Interviewer: The target is a PID domain-containing protein from Neognathae, possibly a single domain of it: IPERCQNMPSSLAHLTTFVLDRKEAMITVDDGIRKLKLLDAKGKVWTQDMILQVDDKAVSLVDLESKNELENFPLSTIQHCQAVMNACNYNSILALVCKEPTQNKPDLHLFQCDEIKIMKRKILLAGGAKQRKRLFTSD

The starting design is an 82-residue minibinder: QLSFEEALRITQRFFRAALRRAKSGYEREVLEKMLEPDFLREMIRSGRAVLSLKSNGYLHVRFIVDGVIYRLSAPAEEVERQ

Computed backbone of the complex, before any changes:
Amino acid sequence: IPERCQNMPSSLAHLTTFVLDRKEAMITVDDGIRKLKLLDAKGKVWTQDMILQVDDKAVSLVDLESKNELENFPLSTIQHCQAVMNACNYNSILALVCKEPTQNKPDLHLFQCDEIKIMKRKILLAGGAKQRKRLFTSD
Amino acid sequence: QLSFEEALRITQRFFRAALRRAKSGYEREVLEKMLEPDFLREMIRSGRAVLSLKSNGYLHVRFIVDGVIYRLSAPAEEVERQ
């Protein structure tokens, strides 16, 4: 099997990004999943295909169609990474909680990701041991 | 560096380009709302829509509608033709 097939980056689909805001009862990943289910039932989900890239400093999101960089999340800004299985009509959702120093509140990014364990591992391996322990304490 | 009115004009061109490429009714609905001039002006004034120029020459707009954050990018040269 060609090596490029074994090491191809996983594409994923961005589903939504919510601001985590206690005033809006948006505190946890589960809160985000519940809101996603409501939006999806109403046909109010604008999906965007992306390539997720991980290096030793950051997670980057690249728009699959235009190839434009959409986001760059330094690993130090990633507070939480969680795999959520069987969430509504999405078999596997990668949840990524990020907060930049200039933000008052974190963002919760939700992605549909068919290779979710591989993607979570890529993010984990890019970080240090302390980051890996923090990110792996949730399922 | 950009004046408010310059940022508004560039952002309007950005959303016009995006609307031409819209693939679904909901995508179109969101983009048409962003093209309402009074609404867009308030979104920019309140920080709920932010235009930036990336170091590689792409424009990026991050905006929030009904508690949902959207992100779009396009080459600045493409946007300027709108």

Where do they meet?

Designer: The binder's third strand pairs with a target strand at Thr17, beside Phe18 and Val19. Its second helix lies against a target loop bearing Lys44 and Trp46, and its second strand faces the target's Asn68 and Glu71. The structures and all effects on binding are a model's presumably reasonable guesses, not measurements.

Interviewer: The first trial changes the binder's histidine 60 to lysine. The histidine, on the second strand, only grazes the target's Glu69 and Leu70. What happens?

Designer: Predicted affinity is about the same, so the start remains the working design. Lys60 forms a salt bridge with the target's Glu71, perhaps gaining little because the binder's Arg62 and Arg71 already pair with it.

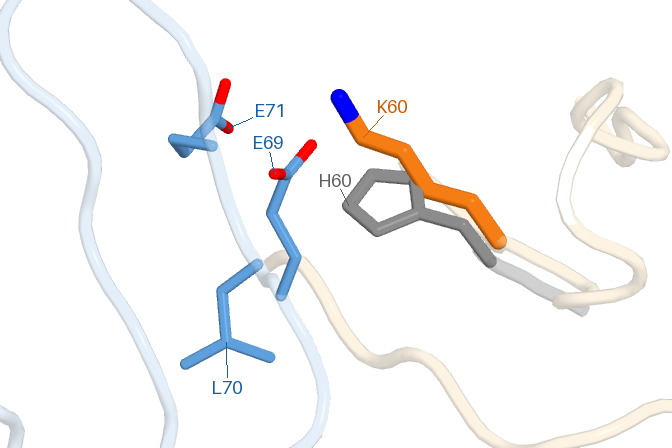
Histidine 60 to lysine, with the old side chain gray, the new one orange, and the target's Glu69, Leu70 and Glu71 blue. Throughout, dashed lines are the polar contacts of just the one model drawn; the description keeps to bonds found in a majority of the models.

Interviewer: In the binder's second helix, what about glutamate 27 to aspartate? The glutamate rests on the target's Trp46 and hydrogen bonds to it.

Designer: That is a poorer predicted binder. Asp27 still touches the ring but loses the hydrogen bond. A charge on a shorter side chain may sit less comfortably there.

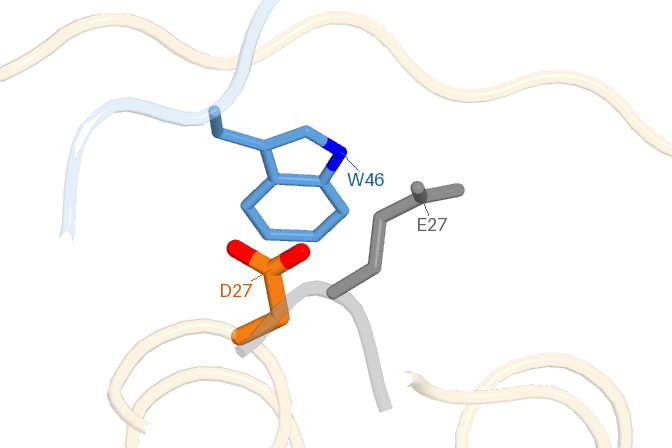
Glutamate 27 to aspartate, beside the target's Trp46.

Interviewer: Take glutamate 27 to leucine with arginine 71 to asparagine. The binder's Arg71 hydrogen bonds to the target's His14, Thr17 and His109 and forms a salt bridge with Glu71.

Designer: The pair is about level by the score and isn't kept. Leu27 lies on Trp46, while Asn71 contacts the target's Leu70 and hydrogen bonds to Glu71 and, through its backbone, Gln48. The binder's Tyr26, Val30 and Leu31 lose their packing on Trp46. Gains and losses may cancel.

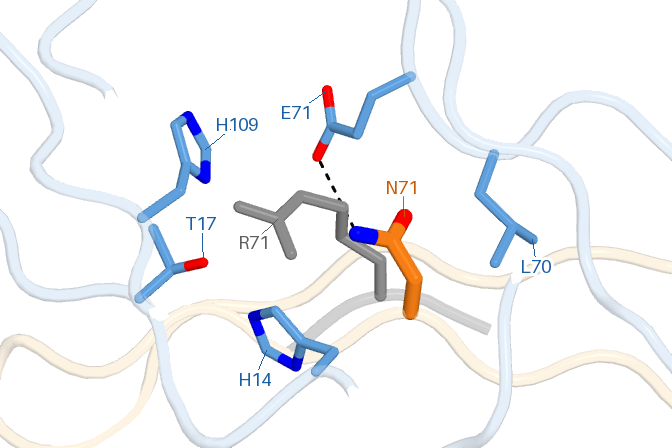
Arginine 71 to asparagine, with the target's His14, Thr17, Leu70, Glu71 and His109.

Interviewer: And glutamate 27 to leucine with serine 73 to lysine? The serine, on the binder's third strand, just brushes the target's Asn68 and Leu70.

Designer: Predicted affinity decreases sharply. The binder can't be placed reliably, so there are no contacts to interpret. Leucine was tolerated in the previous pair, which casts suspicion on the long, charged lysine without isolating it.

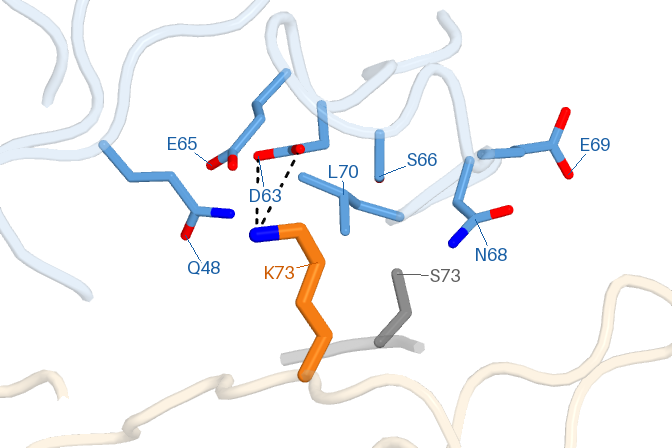
Serine 73 to lysine, with target residues including Ser66, Asn68 and Leu70.

Interviewer: On the same strand, the binder's Val68 sits against the target's Phe18. How does valine 68 to threonine fare?

Designer: It is inferior by the score. Thr68 only skims the target's Thr16, Thr17 and Phe18. The binder's Arg71 also loses its bonds to His14 and Thr17, and Tyr26 slips off Trp46. Threonine swaps a methyl for a hydroxyl, which probably suits the aromatic neighbor less.

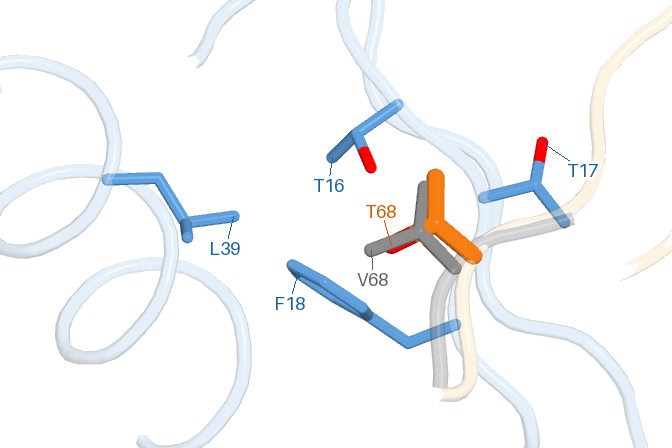
Valine 68 to threonine, with the target's Thr16, Thr17, Phe18 and Leu39.

Interviewer: What about arginine 71 to threonine alone, at the residue that reaches the target's His14, Thr17, His109 and Glu71?

Designer: Predicted affinity hardly moves, and the arginine stays. Thr71 keeps only the target's Glu71, through packing and a hydrogen bond. The contacts don't explain why losing the rest costs so little.

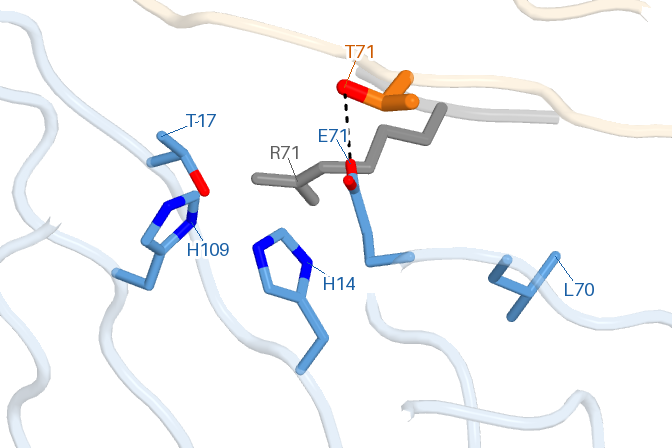
Arginine 71 to threonine, with the target's His14, Thr17, Leu70, Glu71 and His109.

Interviewer: Back at the binder residue facing Phe18, what does valine 68 to isoleucine do?

Designer: Predicted affinity increases, and this becomes the working design. Ile68 leans on the same ring. It keeps valine's branched shape, which suits a strand, and its extra carbon probably fills the hydrophobic contact more fully.

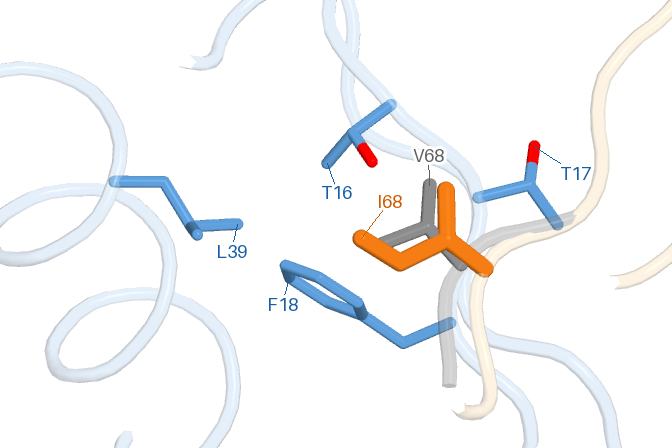
Valine 68 to isoleucine, with the target's Thr16, Thr17, Phe18 and Leu39.

Interviewer: Now arginine 71 to threonine with Ile68 in place. Here the arginine bonds to the target's Thr17, His109 and Glu71, and its backbone to Gln48.

Designer: This time the replacement is expected to reduce affinity. Thr71 keeps the Gln48 bond, touches Leu70 and hydrogen bonds to Glu71, but loses Thr17, His109 and the salt bridge. The value of arginine's reach seems to depend on the surrounding design.

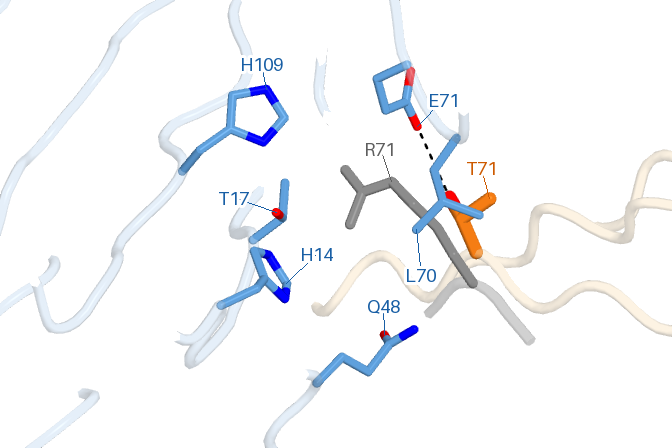
Arginine 71 to threonine, with the target's His14, Thr17, Gln48, Leu70, Glu71 and His109.

Interviewer: The binder's Ser73 now makes only glancing contact with the target's Ser66 and Leu70. What comes of serine 73 to alanine?

Designer: A far poorer predicted binder. Ala73 still grazes Leu70, and so small a contact change doesn't explain the drop. Serine's hydroxyl might support the local structure, but that is a guess.

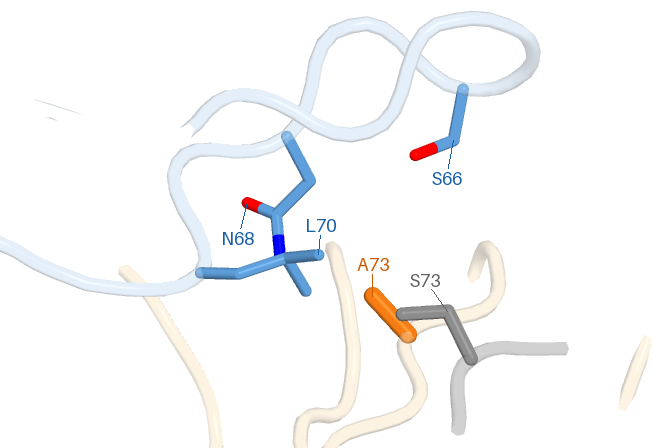
Serine 73 to alanine, with the target's Ser66, Asn68 and Leu70.

Interviewer: Consider tyrosine 26 to threonine with asparagine 56 to histidine. The binder's tyrosine covers the target's Lys44, Val45 and Trp46, and the asparagine, in a loop, hydrogen bonds to the target's Asn68.

Designer: Predicted affinity is much lower. Thr26 touches Lys44 and bonds to the backbone of the target's Gly43, but leaves Val45 and Trp46. His56 finds no lasting partner. Either loss could be responsible.

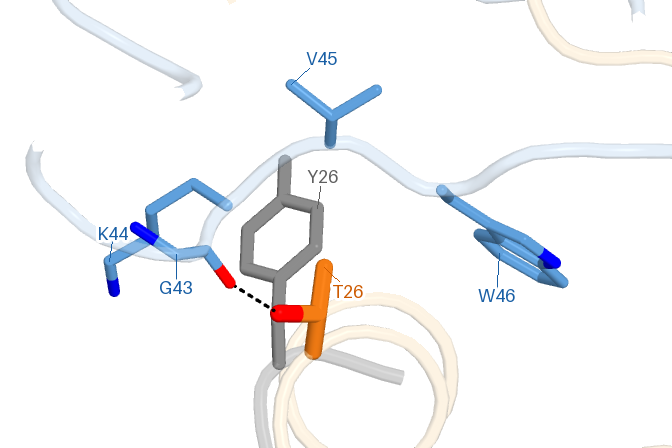
Tyrosine 26 to threonine, with the target's Gly43, Lys44, Val45 and Trp46.

Interviewer: And tyrosine 26 to glutamate by itself, against that same stretch from Lys44 to Trp46?

Designer: It is far inferior by the score. Glu26 contacts only Gly43 and Lys44, with no salt bridge to the lysine. The loop appears to need a broad nonpolar face that extends over Val45 and Trp46.

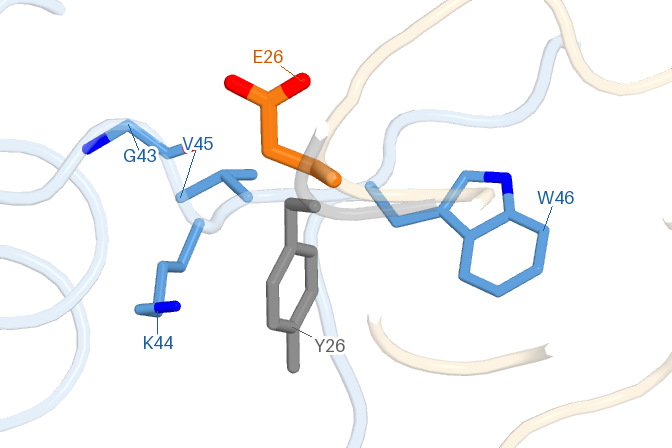
Tyrosine 26 to glutamate, with the target's Gly43, Lys44, Val45 and Trp46.

Interviewer: Next come isoleucine 68 to histidine and isoleucine 69 to glutamine. The binder's Ile68 meets Phe18, while Ile69 pairs backbones with the target's Thr17 and rests against Thr17, Val19 and Asp107.

Designer: Together they are expected to reduce affinity greatly. His68 leaves Phe18, contacting the target's Thr16 and Leu39 and bonding to Thr16 and the Lys44 backbone. Gln69 keeps Thr17 and bonds to Asp107 but gives up Val19. The binder's Gly67 also loses its backbone pairing with Val19. New polar bonds apparently can't repay the lost packing and pairing, though neither replacement can be singled out.

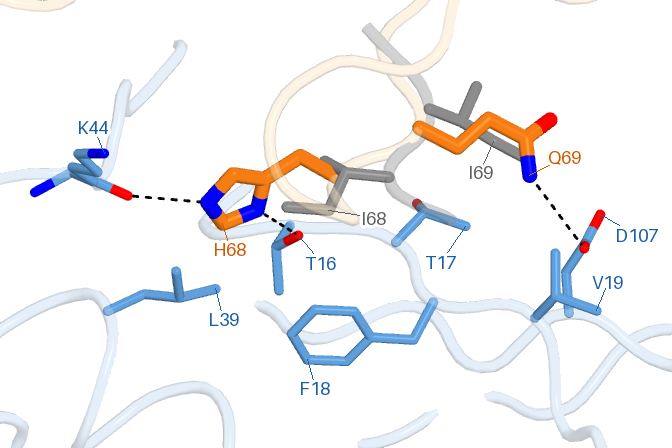
Isoleucine 68 to histidine and isoleucine 69 to glutamine, with target residues including Thr16, Thr17, Phe18, Val19 and Asp107.

Interviewer: The binder's Leu31 is another helix residue touching Trp46. What about leucine 31 to tyrosine?

Designer: Predicted affinity decreases steeply. Tyr31 still meets Trp46, but the binder's Tyr26 loses Val45. The larger ring may crowd the site and shift the helix.

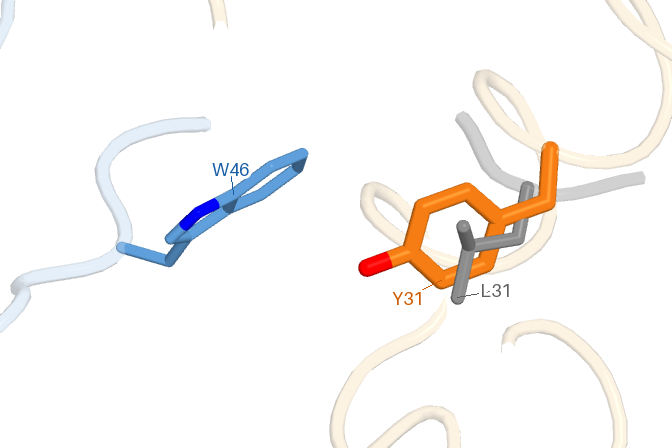
Leucine 31 to tyrosine, beside the target's Trp46.

Interviewer: How does tyrosine 26 to phenylalanine fare, where the tyrosine spans the target's Lys44, Val45 and Trp46?

Designer: It is a better predicted binder and becomes the working design. Phe26 keeps the same partners. The ring probably does the useful work, and dropping the hydroxyl may avoid the cost of shielding a polar group from water.

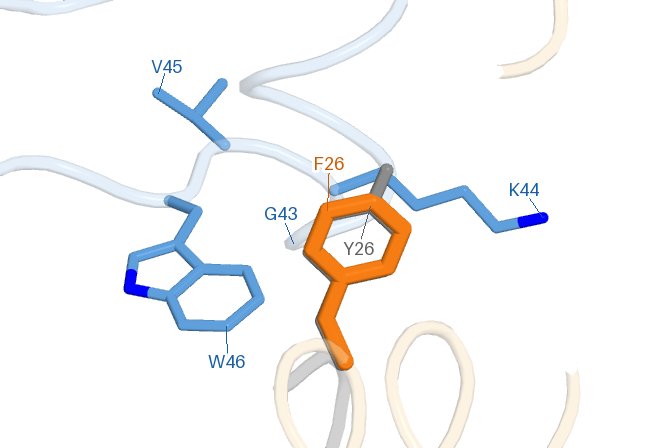
Tyrosine 26 to phenylalanine, with the target's Gly43, Lys44, Val45 and Trp46.

Interviewer: On the binder's first strand, Lys54 lies against the target's Asn68. What does lysine 54 to asparagine do?

Designer: It makes little difference by the score, so lysine stays. The shorter Asn54 hardly reaches Asn68, suggesting that this contact contributes little.

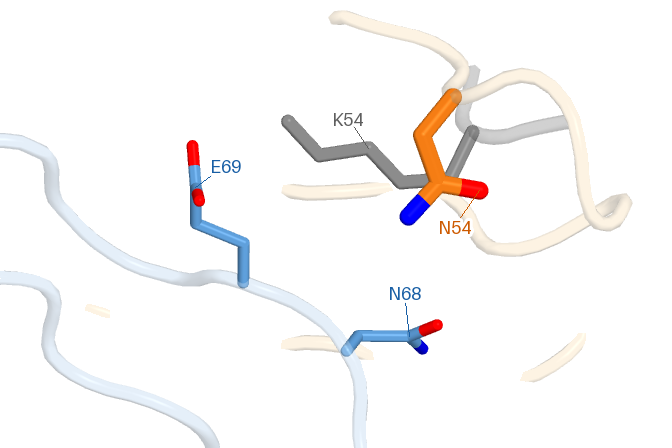
Lysine 54 to asparagine, with the target's Asn68 and Glu69.

Interviewer: Take glutamate 27 to glutamine with leucine 72 to valine. In the working design both binder residues pack against Trp46, the glutamate now without a hydrogen bond.

Designer: Predicted affinity is higher, and both are carried forward. Gln27 and Val72 stay on Trp46, and the binder's Glu29 gains a salt bridge with the target's Lys44. Removing a charge and trimming a side chain may let the helix settle against the loop, but the credit can't be divided.

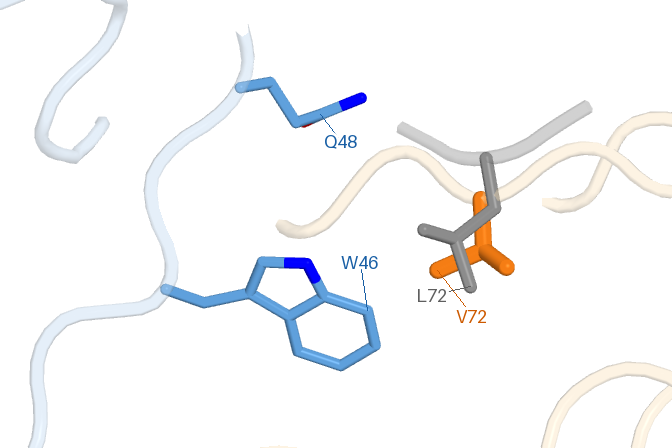
Leucine 72 to valine, with the target's Trp46 and Gln48.

Interviewer: And arginine 71 to threonine in this design? The arginine engages the target's His14, Thr17, His109, Leu70 and Glu71, with its backbone bonded to Gln48.

Designer: The variant is inferior by the score. Thr71 holds Gln48, Leu70 and a hydrogen bond to Glu71, but loses the salt bridge, Thr17 and both histidines. That reach seems to matter in the designs carrying Ile68, although it was dispensable at the start.

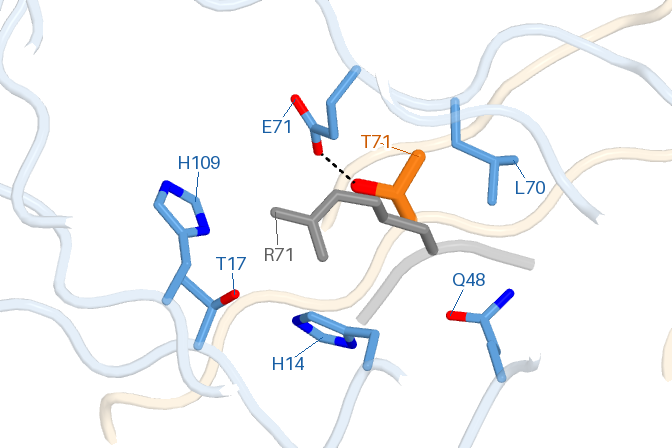
Arginine 71 to threonine, with the target's His14, Thr17, Gln48, Leu70, Glu71 and His109.

Interviewer: What about histidine 60 to lysine now, with the histidine only brushing the target's Leu70?

Designer: Predicted affinity is lower, so histidine stays. Lys60 rests on Leu70 and bonds to its backbone, without the earlier salt bridge to Glu71. The binder's Lys23 also gains a salt bridge with the target's Glu65, and its Tyr58 gains contact with Asn68. These added contacts don't explain the decline.

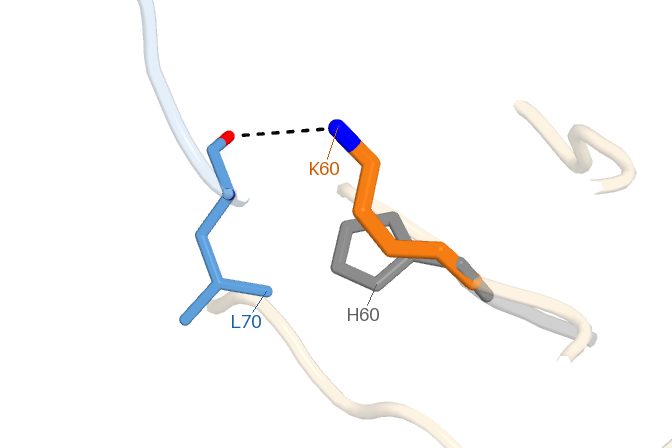
Histidine 60 to lysine, beside the target's Leu70.

Interviewer: Which design is best overall?

Designer: The one combining valine 68 to isoleucine, tyrosine 26 to phenylalanine, glutamate 27 to glutamine and leucine 72 to valine. It is a far better predicted binder than the start, with a confidently modelled interface.

Its sequence is: QLSFEEALRITQRFFRAALRRAKSGFQREVLEKMLEPDFLREMIRSGRAVLSLKSNGYLHVRFIVDGIIYRVSAPAEEVERQ

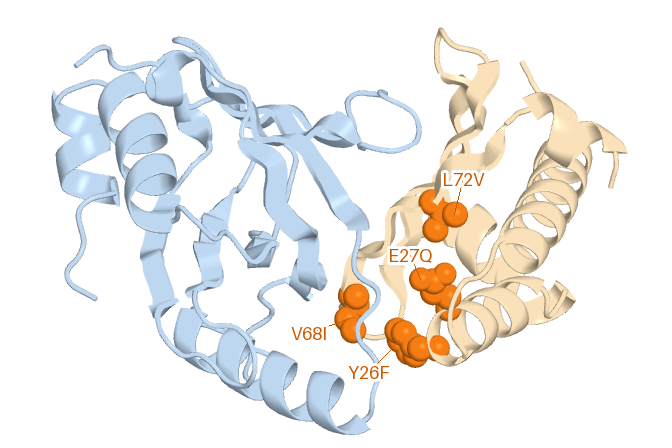
The final complex, with the target pale blue, the binder pale orange, and side chains that differ from the start as orange spheres.

Interviewer: So what does this target want from a binder?

Designer: The predictions favor close, largely nonpolar packing around the target's Trp46: phenylalanine at binder position 26, supported by Val30, Leu31 and Tyr70, with Gln27 and Val72 as a pair. Along the target's strand, they favor isoleucine at 68 against Phe18, with Gly67 and Ile69 pairing backbones with Val19 and Thr17.

Around that core, they favor keeping the long, charged Arg71, which reaches the target's His14, Thr17, His109 and Glu71. The best model also has salt bridges from the binder's Arg62 to Glu71 and Asp107, Glu29 to Lys44, and Arg21 to Glu65, though none is tested alone.

They argue against losing the ring at 26, aspartate at 27, a bulky ring at 31, lysine at 60, polar side chains at 68, and replacing Ser73, however slight its contacts look.